# A helical minibinder against a Streptomyces sigma factor domain

The starting design is an 80-residue minibinder that rests two of its helices against an RNA polymerase sigma factor 70 region 4 type 2 domain-containing protein from Streptomyces.

Target sequence: MPGHLSHARLAPPRPTPPWSRSVTHTVHSPHPYADPAYRSLARLLALAVAEELESMPAAQRQVLVLRYYADLPIREIALVLHVPEGTIKSRLHTAQAAMRARLRQVKVI

Starting binder: MSVEEEHEDLYRNIREFYATGDKEIEDRVLVQILHQLETGTFDKEALRRLAEELGKGPNKSPAMKNASLLASILLEEAEQ

Structure prediction before any mutation:
């Protein structure tokens, strides 16, 4: 599923991600904030992320974990790991691309 | 509600979650994020704003941390 974000409202929806199908079925709920379908989608996302983190190279996993799960800004990750910020940015870019590919493979996105 | 109003409502709810730690607000935020991403209403600037707001606060659930990662992935894609 390519990114629809720049002009996504005009693009046809093909292929449909699994979570987008679940989302459309919950519109009738008077209380969308706790919809079980969205909680199931969050669980699917979590399983896919965990699997890809486990399979990716340690350096890539490390920067993703520090940035998104330990909430460290890039500057602090660079200090902790004793590498330049540019190296952190490059590792994050590569790790994000690998994660994106995995999420598309399992049709999360 | 207009697309801009939906985005501002989402950002406000994110900030309220950070201020209160309320799990029901966090669930609402997660639902809003996934719905708005599915409908394609986020342009690049709105995605940048979302990623910034999600990155400002501590104590996110694992689901919200995953949503933050997803927002960053989609922002990177949109910048091509």
């Amino acid at each position: 599923m390519p990114g629809h974000l720049s002009h996504a409202r005009l693009a046809p929806p093909r292929p449909t991600p699994p979570w987008s199908r679940s989302v459309t079925h919950t519109v009738h709920s008077p209380h969308p904030y706790a919809d079980p379908a969205y909680r199931s989608l969050a669980r699917l996302l979590a399983l896919a992320v965990a699997e890809e983190l486990e399979s990716m190279p340690a350096a890539q996993r490390q920067v993703l974990v520090l940035r998104y799960y330990a909430d460290l800004p890039i500057r602090e990750i660079a200090l902790v790991l004793h590498v330049p910020e540019g190296t952190i940015k490059s590792r994050l870019h590569t790790a994000q691309a690998a994660m994106r590919a995995r999420l598309r493979q399992v049709k999360v996105i | 509600m207009s697309v801009e109003e939906e985005h501002e409502d989402l950002y406000r709810n994110i900030r309220e979650f950070y201020a209160t730690g309320d799990k029901e607000i966090e669930d609402r935020v997660l639902v809003q994020i996934l719905h708005q991403l599915e409908t394609g209403t986020f342009d690049k600037e709105a995605l940048r704003r979302l990623a910034e707001e999600l990155g400002k606060g501590p104590n996110k659930s694992p689901a919200m941390k995953n949503a933050s990662l997803l927002a960053s992935i989609l922002l990177e894609e949109a910048e091509q």

Binder helix 4 makes most of the contacts. Its N66, L69, L70 and I73 cover a largely nonpolar target surface that includes L45, V49, Y68, M99 and I109. Binder K65 and N66 hydrogen-bond to target Y69, S72 to target Y68, and E76 to target H93, while E77 forms a salt bridge with target R104. On binder helix 2, V31 and L34 lean against target Y38, and the binder's loop residue K60 pairs with target D71.

All structures here are predicted, and the outcomes are computed from those models rather than measured. Mutations are always in the binder, and each variant is compared with the template, the best design up to that point.

## 1. L34K/E76D

With L34K/E76D, predicted affinity falls sharply. In the template, L34 lies against target Y38 and E76 hydrogen-bonds to target H93. The variant adds a charge at the first site and shortens the acid at the second. It has no reliable modelled placement, so neither mutation can be singled out.

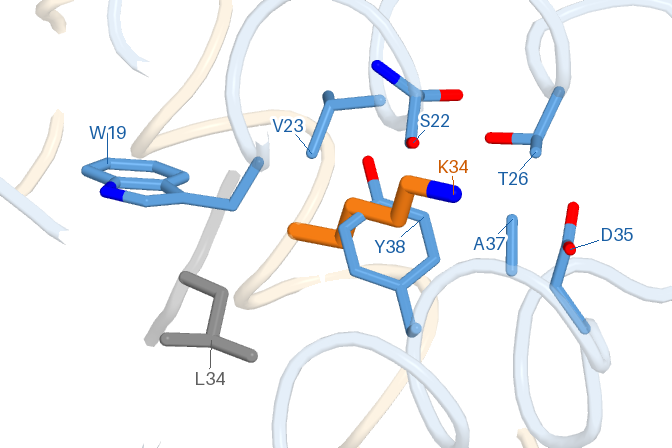
L34K on the earlier design's pose near target W19 and Y38, with the old side chain gray, the new one orange and target residues blue. These views use one predicted model apiece and draw its polar contacts as dashes; some don't hold up in repeat predictions, and the text doesn't count them.

## 2. L37I/N66S

L37I/N66S leaves predicted affinity essentially unchanged. I37 grazes target L45, where L37 had no stable contact. The smaller S66 keeps target V49 and the hydrogen bond to Y69, trading L45 for A46, whose backbone it also bonds. The binder shifts, pairing its E24 and D27 with target R39 and R43 but taking its L70 off target I109. Gains and losses may cancel, and the template stays.

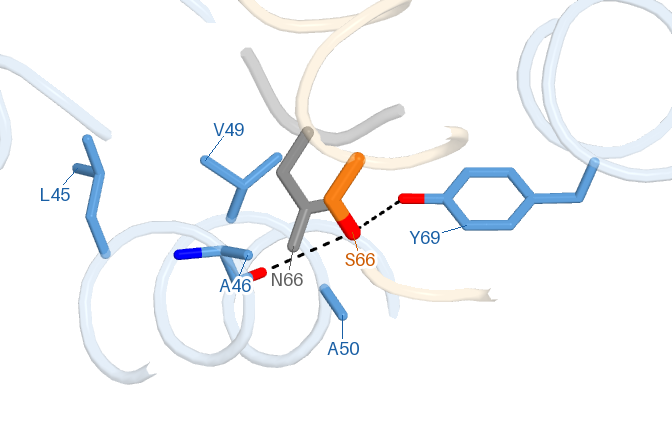
N66S beside target L45, A46, V49 and Y69.

## 3. D27V

D27V is predicted to bind more weakly, and its position on the target is uncertain. The template's D27 only brushes target Y33, which explains little. Variant 2, however, shows that it can reach target R43, so valine may remove a useful attraction to this basic patch.

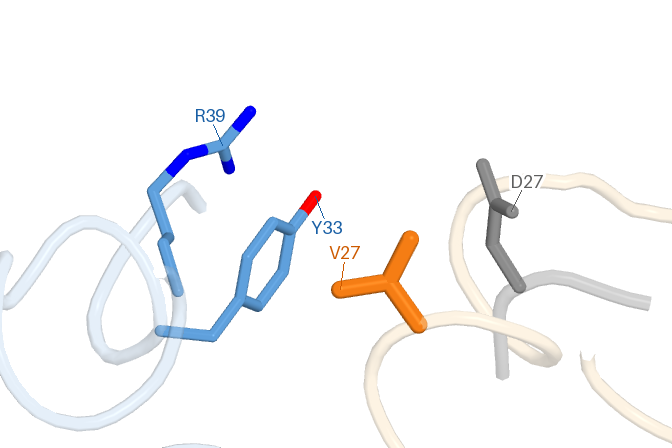
D27V with target Y33 and R39.

## 4. K65M/A78L

Predicted affinity is lower for K65M/A78L. The template's K65 lies along target Y69 and hydrogen-bonds to its backbone, while A78 has no lasting contact. Methionine lacks lysine's donor group, a plausible cost, but no dependable pose emerges and A78L may contribute.

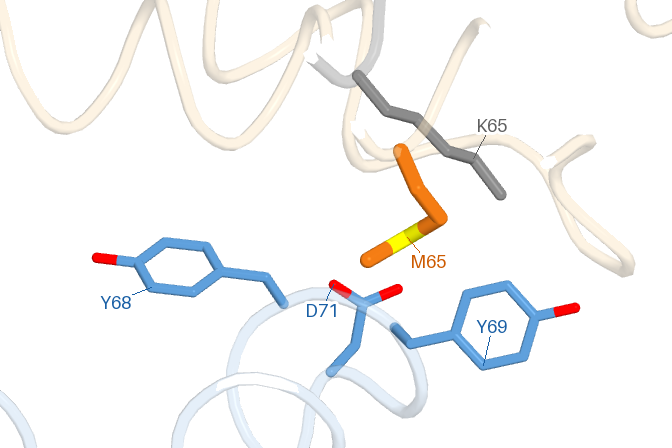
K65M near target Y68, Y69 and D71.

## 5. L34K/P62L/A67M

L34K/P62L/A67M underperforms badly in silico. Before mutation, L34 contacts target Y38, A67 just reaches target L45, and P62 has no regular partner. The variant cannot be placed with confidence. L34K recurs from variant 1, but always in company, which leaves its own effect open.

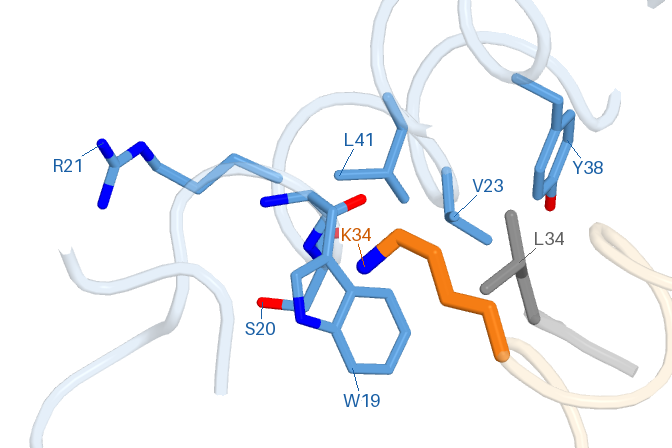
L34K on the earlier design's pose, among target W19, Y38 and L41.

## 6. L34K/Q36G/N66S

Predicted affinity rises with L34K/Q36G/N66S, and this variant becomes the template. K34 retains target Y38, adds L41 and A42, and hydrogen-bonds to the backbone of W19: lysine can pack with its hydrocarbon stem while its tip finds a polar partner. S66 repeats its contacts from variant 2, and position 36 stays clear of the target.

The binder also shifts, forming salt bridges from its E24 to target R39 and from its E26 and D27 to target R43. The credit belongs to the combination, and K34 is evidently tolerated in this setting.

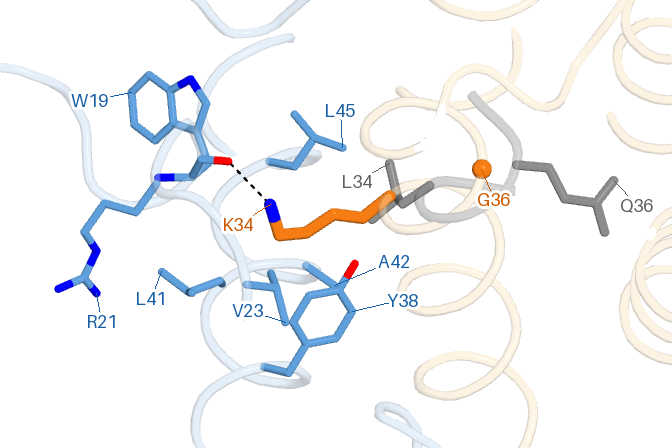
L34K and Q36G, with target W19, Y38, L41 and A42.

## 7. E24D/Q32M/K60S

E24D/Q32M/K60S is predicted to bind much more weakly. D24 preserves the salt bridge to target R39, and M32 rests on target Y33 as Q32 did. S60 loses the bridge to target D71, which binder K65 takes over, and the shifted binder lifts its K34 off target Y38. These losses may account for the drop.

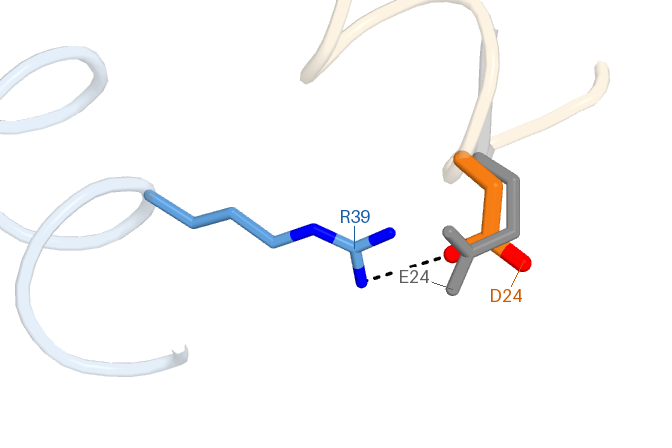
E24D beside target R39.

## 8. K34F/E38K/S66P

K34F/E38K/S66P is expected to hurt severely, and no credible pose results. The template's K34 hydrogen-bonds to target W19, its E38 to target Y38, and its S66 to target A46 and Y69. Phenylalanine and proline cannot make these side-chain bonds, and lysine replaces an acceptor with a donor. Proline may also distort helix 4.

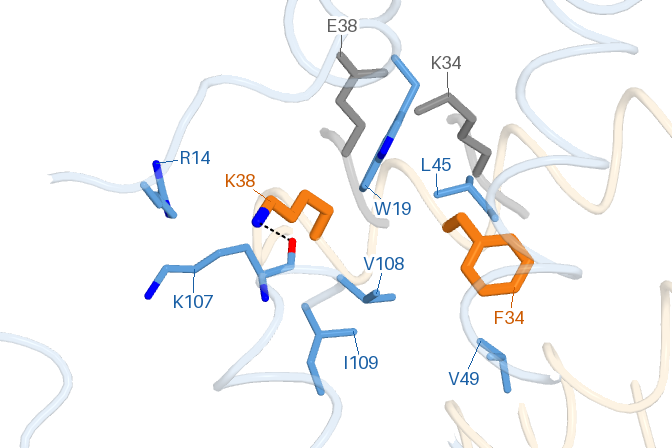
K34F and E38K, shown with target W19, L45, V49 and I109.

## 9. A63D/E77Y

For A63D/E77Y, predicted affinity is far lower. A63 skims target R43 and A46, whereas D63 presses on both and forms a salt bridge with R43. Y77 exchanges salt bridges with target R100 and R104 for a hydrogen bond to R100, still lying against it. As the binder moves, its K34 and E38 lose their contacts with target Y38, so the new charge pair may come at the expense of the wider fit.

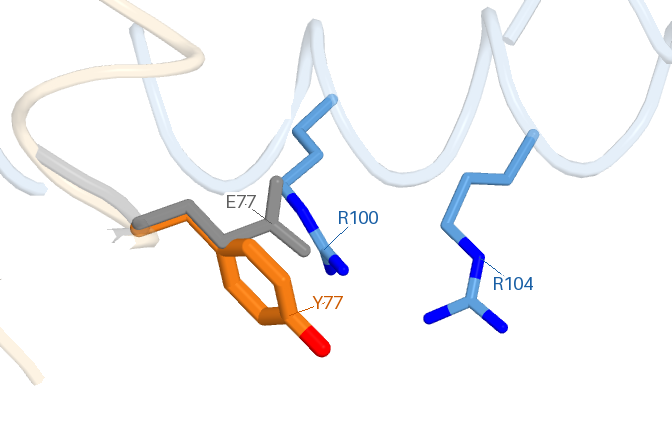
E77Y with target R100 and R104, the old binder laid onto the new pose.

## 10. E24V/K60R/L69Q

Predicted affinity drops steeply with E24V/K60R/L69Q, leaving the binding mode unresolved. Valine cannot maintain E24's salt bridge with target R39, although arginine keeps the charge that K60 offers target D71. Glutamine puts a polar amide where L69 meets the ring of target Y68, which could be costly in such nonpolar surroundings.

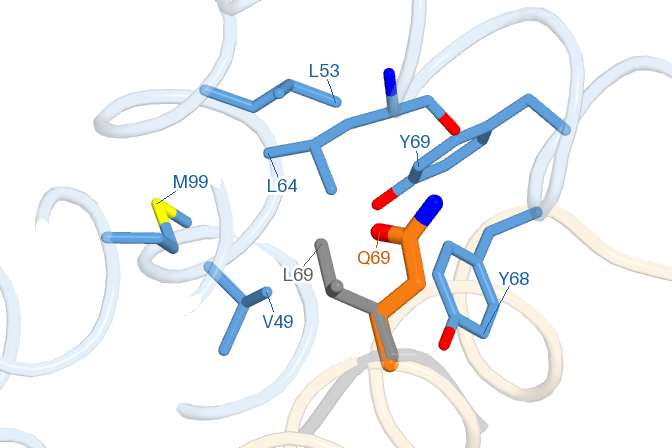
L69Q on the earlier design's pose, near target V49, L64, Y68 and M99.

## 11. S2T/E76D

S2T/E76D is predicted to bind more tightly and is carried forward as the template. Position 2 has no persistent contact before or after. D76 keeps the hydrogen bond to target H93 and adds a salt bridge with R100, while binder R28 gains packing and a hydrogen bond with target Y33. The shorter acid is the likelier contributor, though it is not isolated, and variant 1 shows that it does not guarantee a gain.

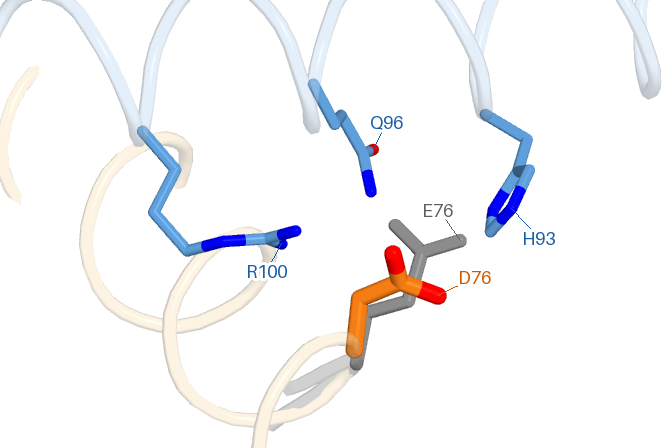
E76D among target H93, Q96 and R100.

## 12. D27N/L69F/D76N

D27N/L69F/D76N strongly underperforms in silico. N27 loses salt bridges with target R39 and R43 and merely rests on R39. N76 gives up target H93 and R100 for a hydrogen bond to Q96. F69 extends leucine's contacts with target V49 and Y68 to L64, Y69 and M99, but the binder shifts and its K34 and H35 leave target Y38. Its R28 also loses the bond to target Y33. Broader local packing apparently cannot repay these losses.

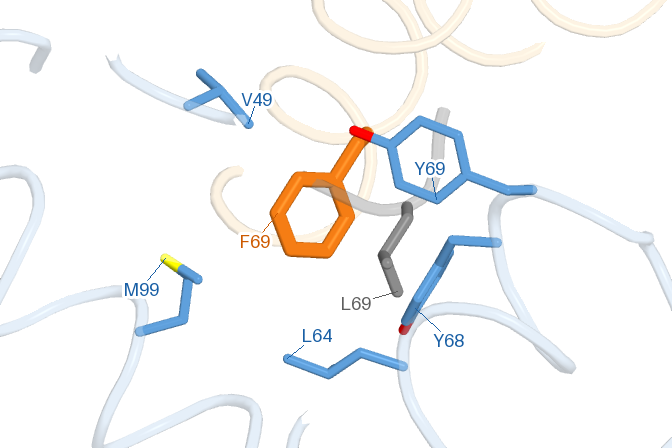
L69F among target V49, L64, Y68, Y69 and M99.

## 13. T39H/A63W/L69W

T39H/A63W/L69W is predicted to bind far more weakly. In the template, T39 has no stable partner, A63 sits lightly by target R43 and A46, and L69 fits against target V49 and Y68. Two tryptophans could crowd these sites, though without a trustworthy pose this remains an inference.

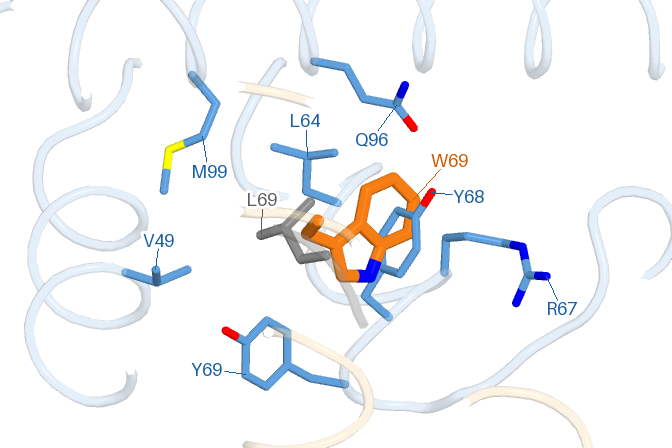
L69W on the earlier design's pose, near target V49, L64, Y68 and M99.

## 14. L30N

With L30N alone, predicted affinity falls a long way and the model finds no convincing pose. L30 nestles against target A42 and R43. Asparagine is shorter and polar, so the result suggests that this site needs nonpolar packing, even beside a charged residue.

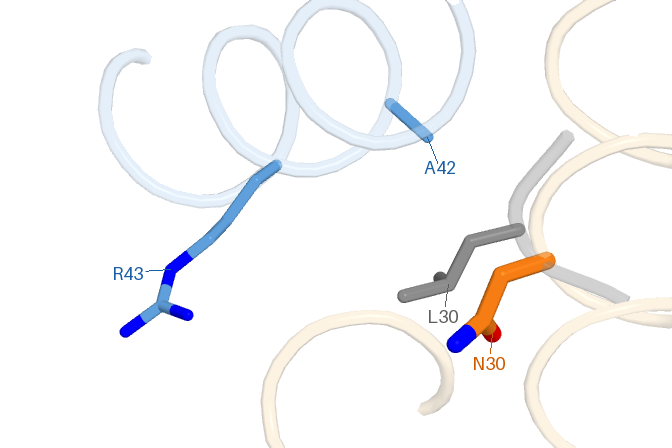
L30N against target A42 and R43.

## 15. M1H/E38M/L69M

Predicted affinity is much lower for M1H/E38M/L69M, whose placement is uncertain. M1 has only a glancing contact with target V27. Methionine at position 38 cannot reproduce glutamate's hydrogen bond to target Y38, and at 69 it replaces the branched leucine on target V49 and Y68 with a more flexible chain. Either change could matter.

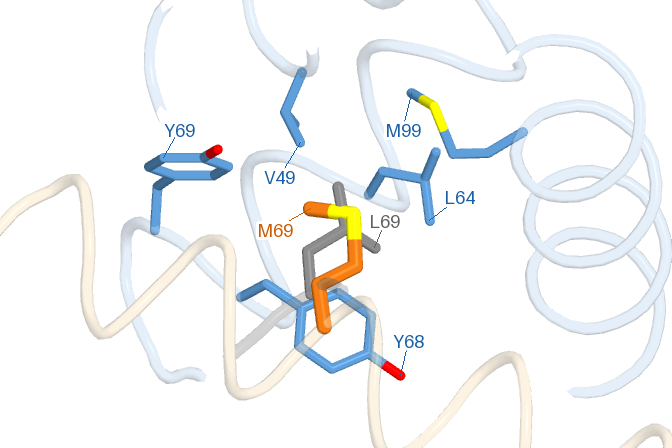
L69M near target V49, L64, Y68 and M99.

## 16. A67M

A67M outperforms the template in silico and replaces it. A67 makes no consistent contact, whereas M67 reaches target L45 and A46, plausibly filling unused nonpolar space. This appears to outweigh the loss of binder S66's bond to the target A46 backbone and binder L69's contact with target V49. The gain belongs to this single mutation, although it also appears in the poorly performing variant 5.

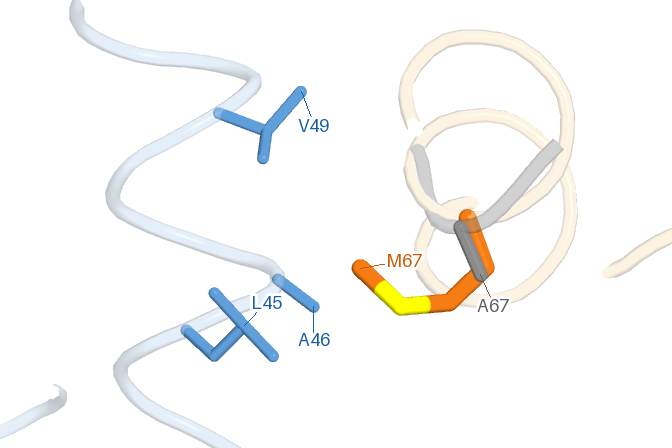
A67M beside target L45, A46 and V49.

## 17. T39L/E77L

T39L/E77L makes little difference to predicted affinity, so the template is kept. Position 39 remains out of contact. L77 still lies on target R100 but loses the salt bridges with R100 and R104. In the shifted pose, binder K34 gains target L45 and binder L37 gains target V108, while binder K60 loses target D71 and the hydrogen bonds to target Y69 are partly lost and rearranged. New packing may offset the missing polar contacts.

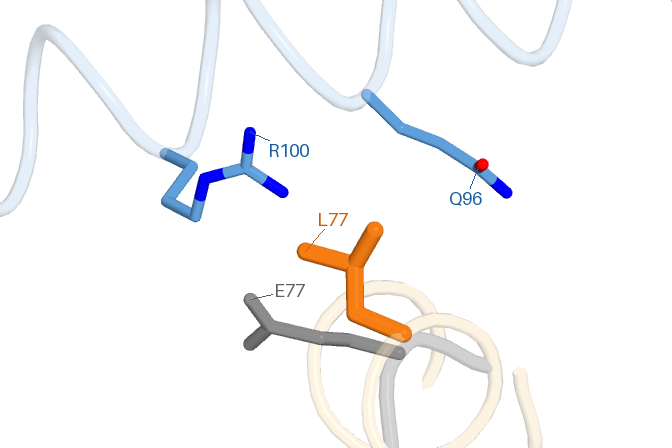
E77L with target Q96 and R100, the old binder laid onto the new pose.

## 18. A63S/L69I

A63S/L69I is expected to hurt substantially. S63 only grazes target A46, losing alanine's light touch on R43. I69 contacts target L53 in place of L64 and Y68. The binder shifts, and although its K34 gains target L45, its K60 loses target D71 and its K65 and S66 lose hydrogen bonds to target Y69. Isoleucine branches closer to the backbone than leucine and may seat the helix differently, though A63S could share responsibility.

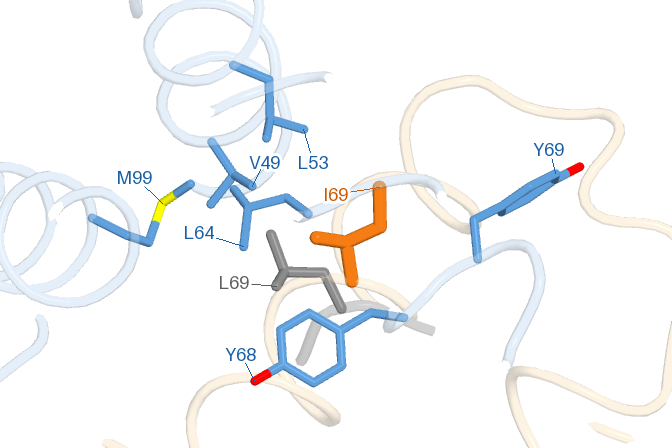
L69I among target L53, L64, Y68 and Y69.

## What the predictions favor

The best design is variant 16, carrying S2T/L34K/Q36G/N66S/A67M/E76D. Its interface is modelled with confidence, and its predicted affinity is far higher than that of the start.

Final binder: MTVEEEHEDLYRNIREFYATGDKEIEDRVLVQIKHGLETGTFDKEALRRLAEELGKGPNKSPAMKSMSLLASILLDEAEQ

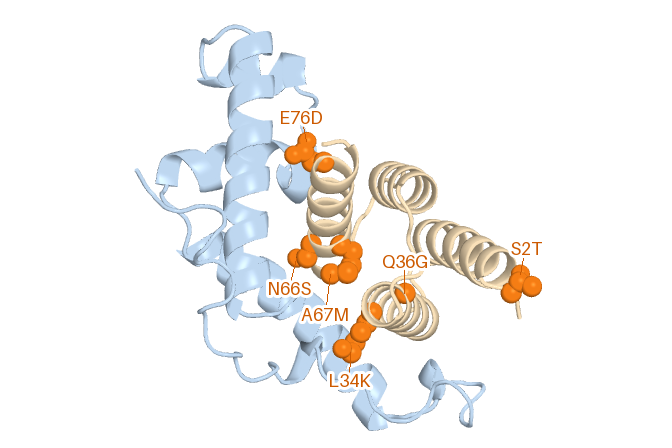
The final complex, with the target pale blue, the binder pale orange and side chains that differ from the start as orange spheres.

The predictions favor a nonpolar center with polar partners around it. Single mutations give the clearest evidence: binder L30 suits target A42 and R43, M67 suits target L45 and A46, and position 27, near the target arginines, does better with aspartate than valine. Binder L70 on target L45 and V49, and I73 on target M99 and its neighbors, complete the center but are untested. Leucine looks preferable at binder position 69, against target L64 and Y68, as does alanine at 63. Every replacement at either site fares far worse in silico, though always alongside other mutations.

Around the center, the models favor acids at binder positions 24, 26 and 27 for target R39 and R43, and a short acid at 76 for target H93. Binder V31, K34, H35 and E38 surround target Y38, while K65, the small S66 and S72 supply hydrogen bonds to target Y69 and Y68. The salt bridges of binder K60 and E77 appear more negotiable, since variant 17 loses them at no net predicted cost.

The changes to avoid are a polar residue at binder position 30, removal of the acid at 27, and probably added bulk at 63 or 69. Several of the weakest predicted binders gain a local contact while loosening their hold on target Y38 or Y69, so a new contact is most promising when both helices stay seated.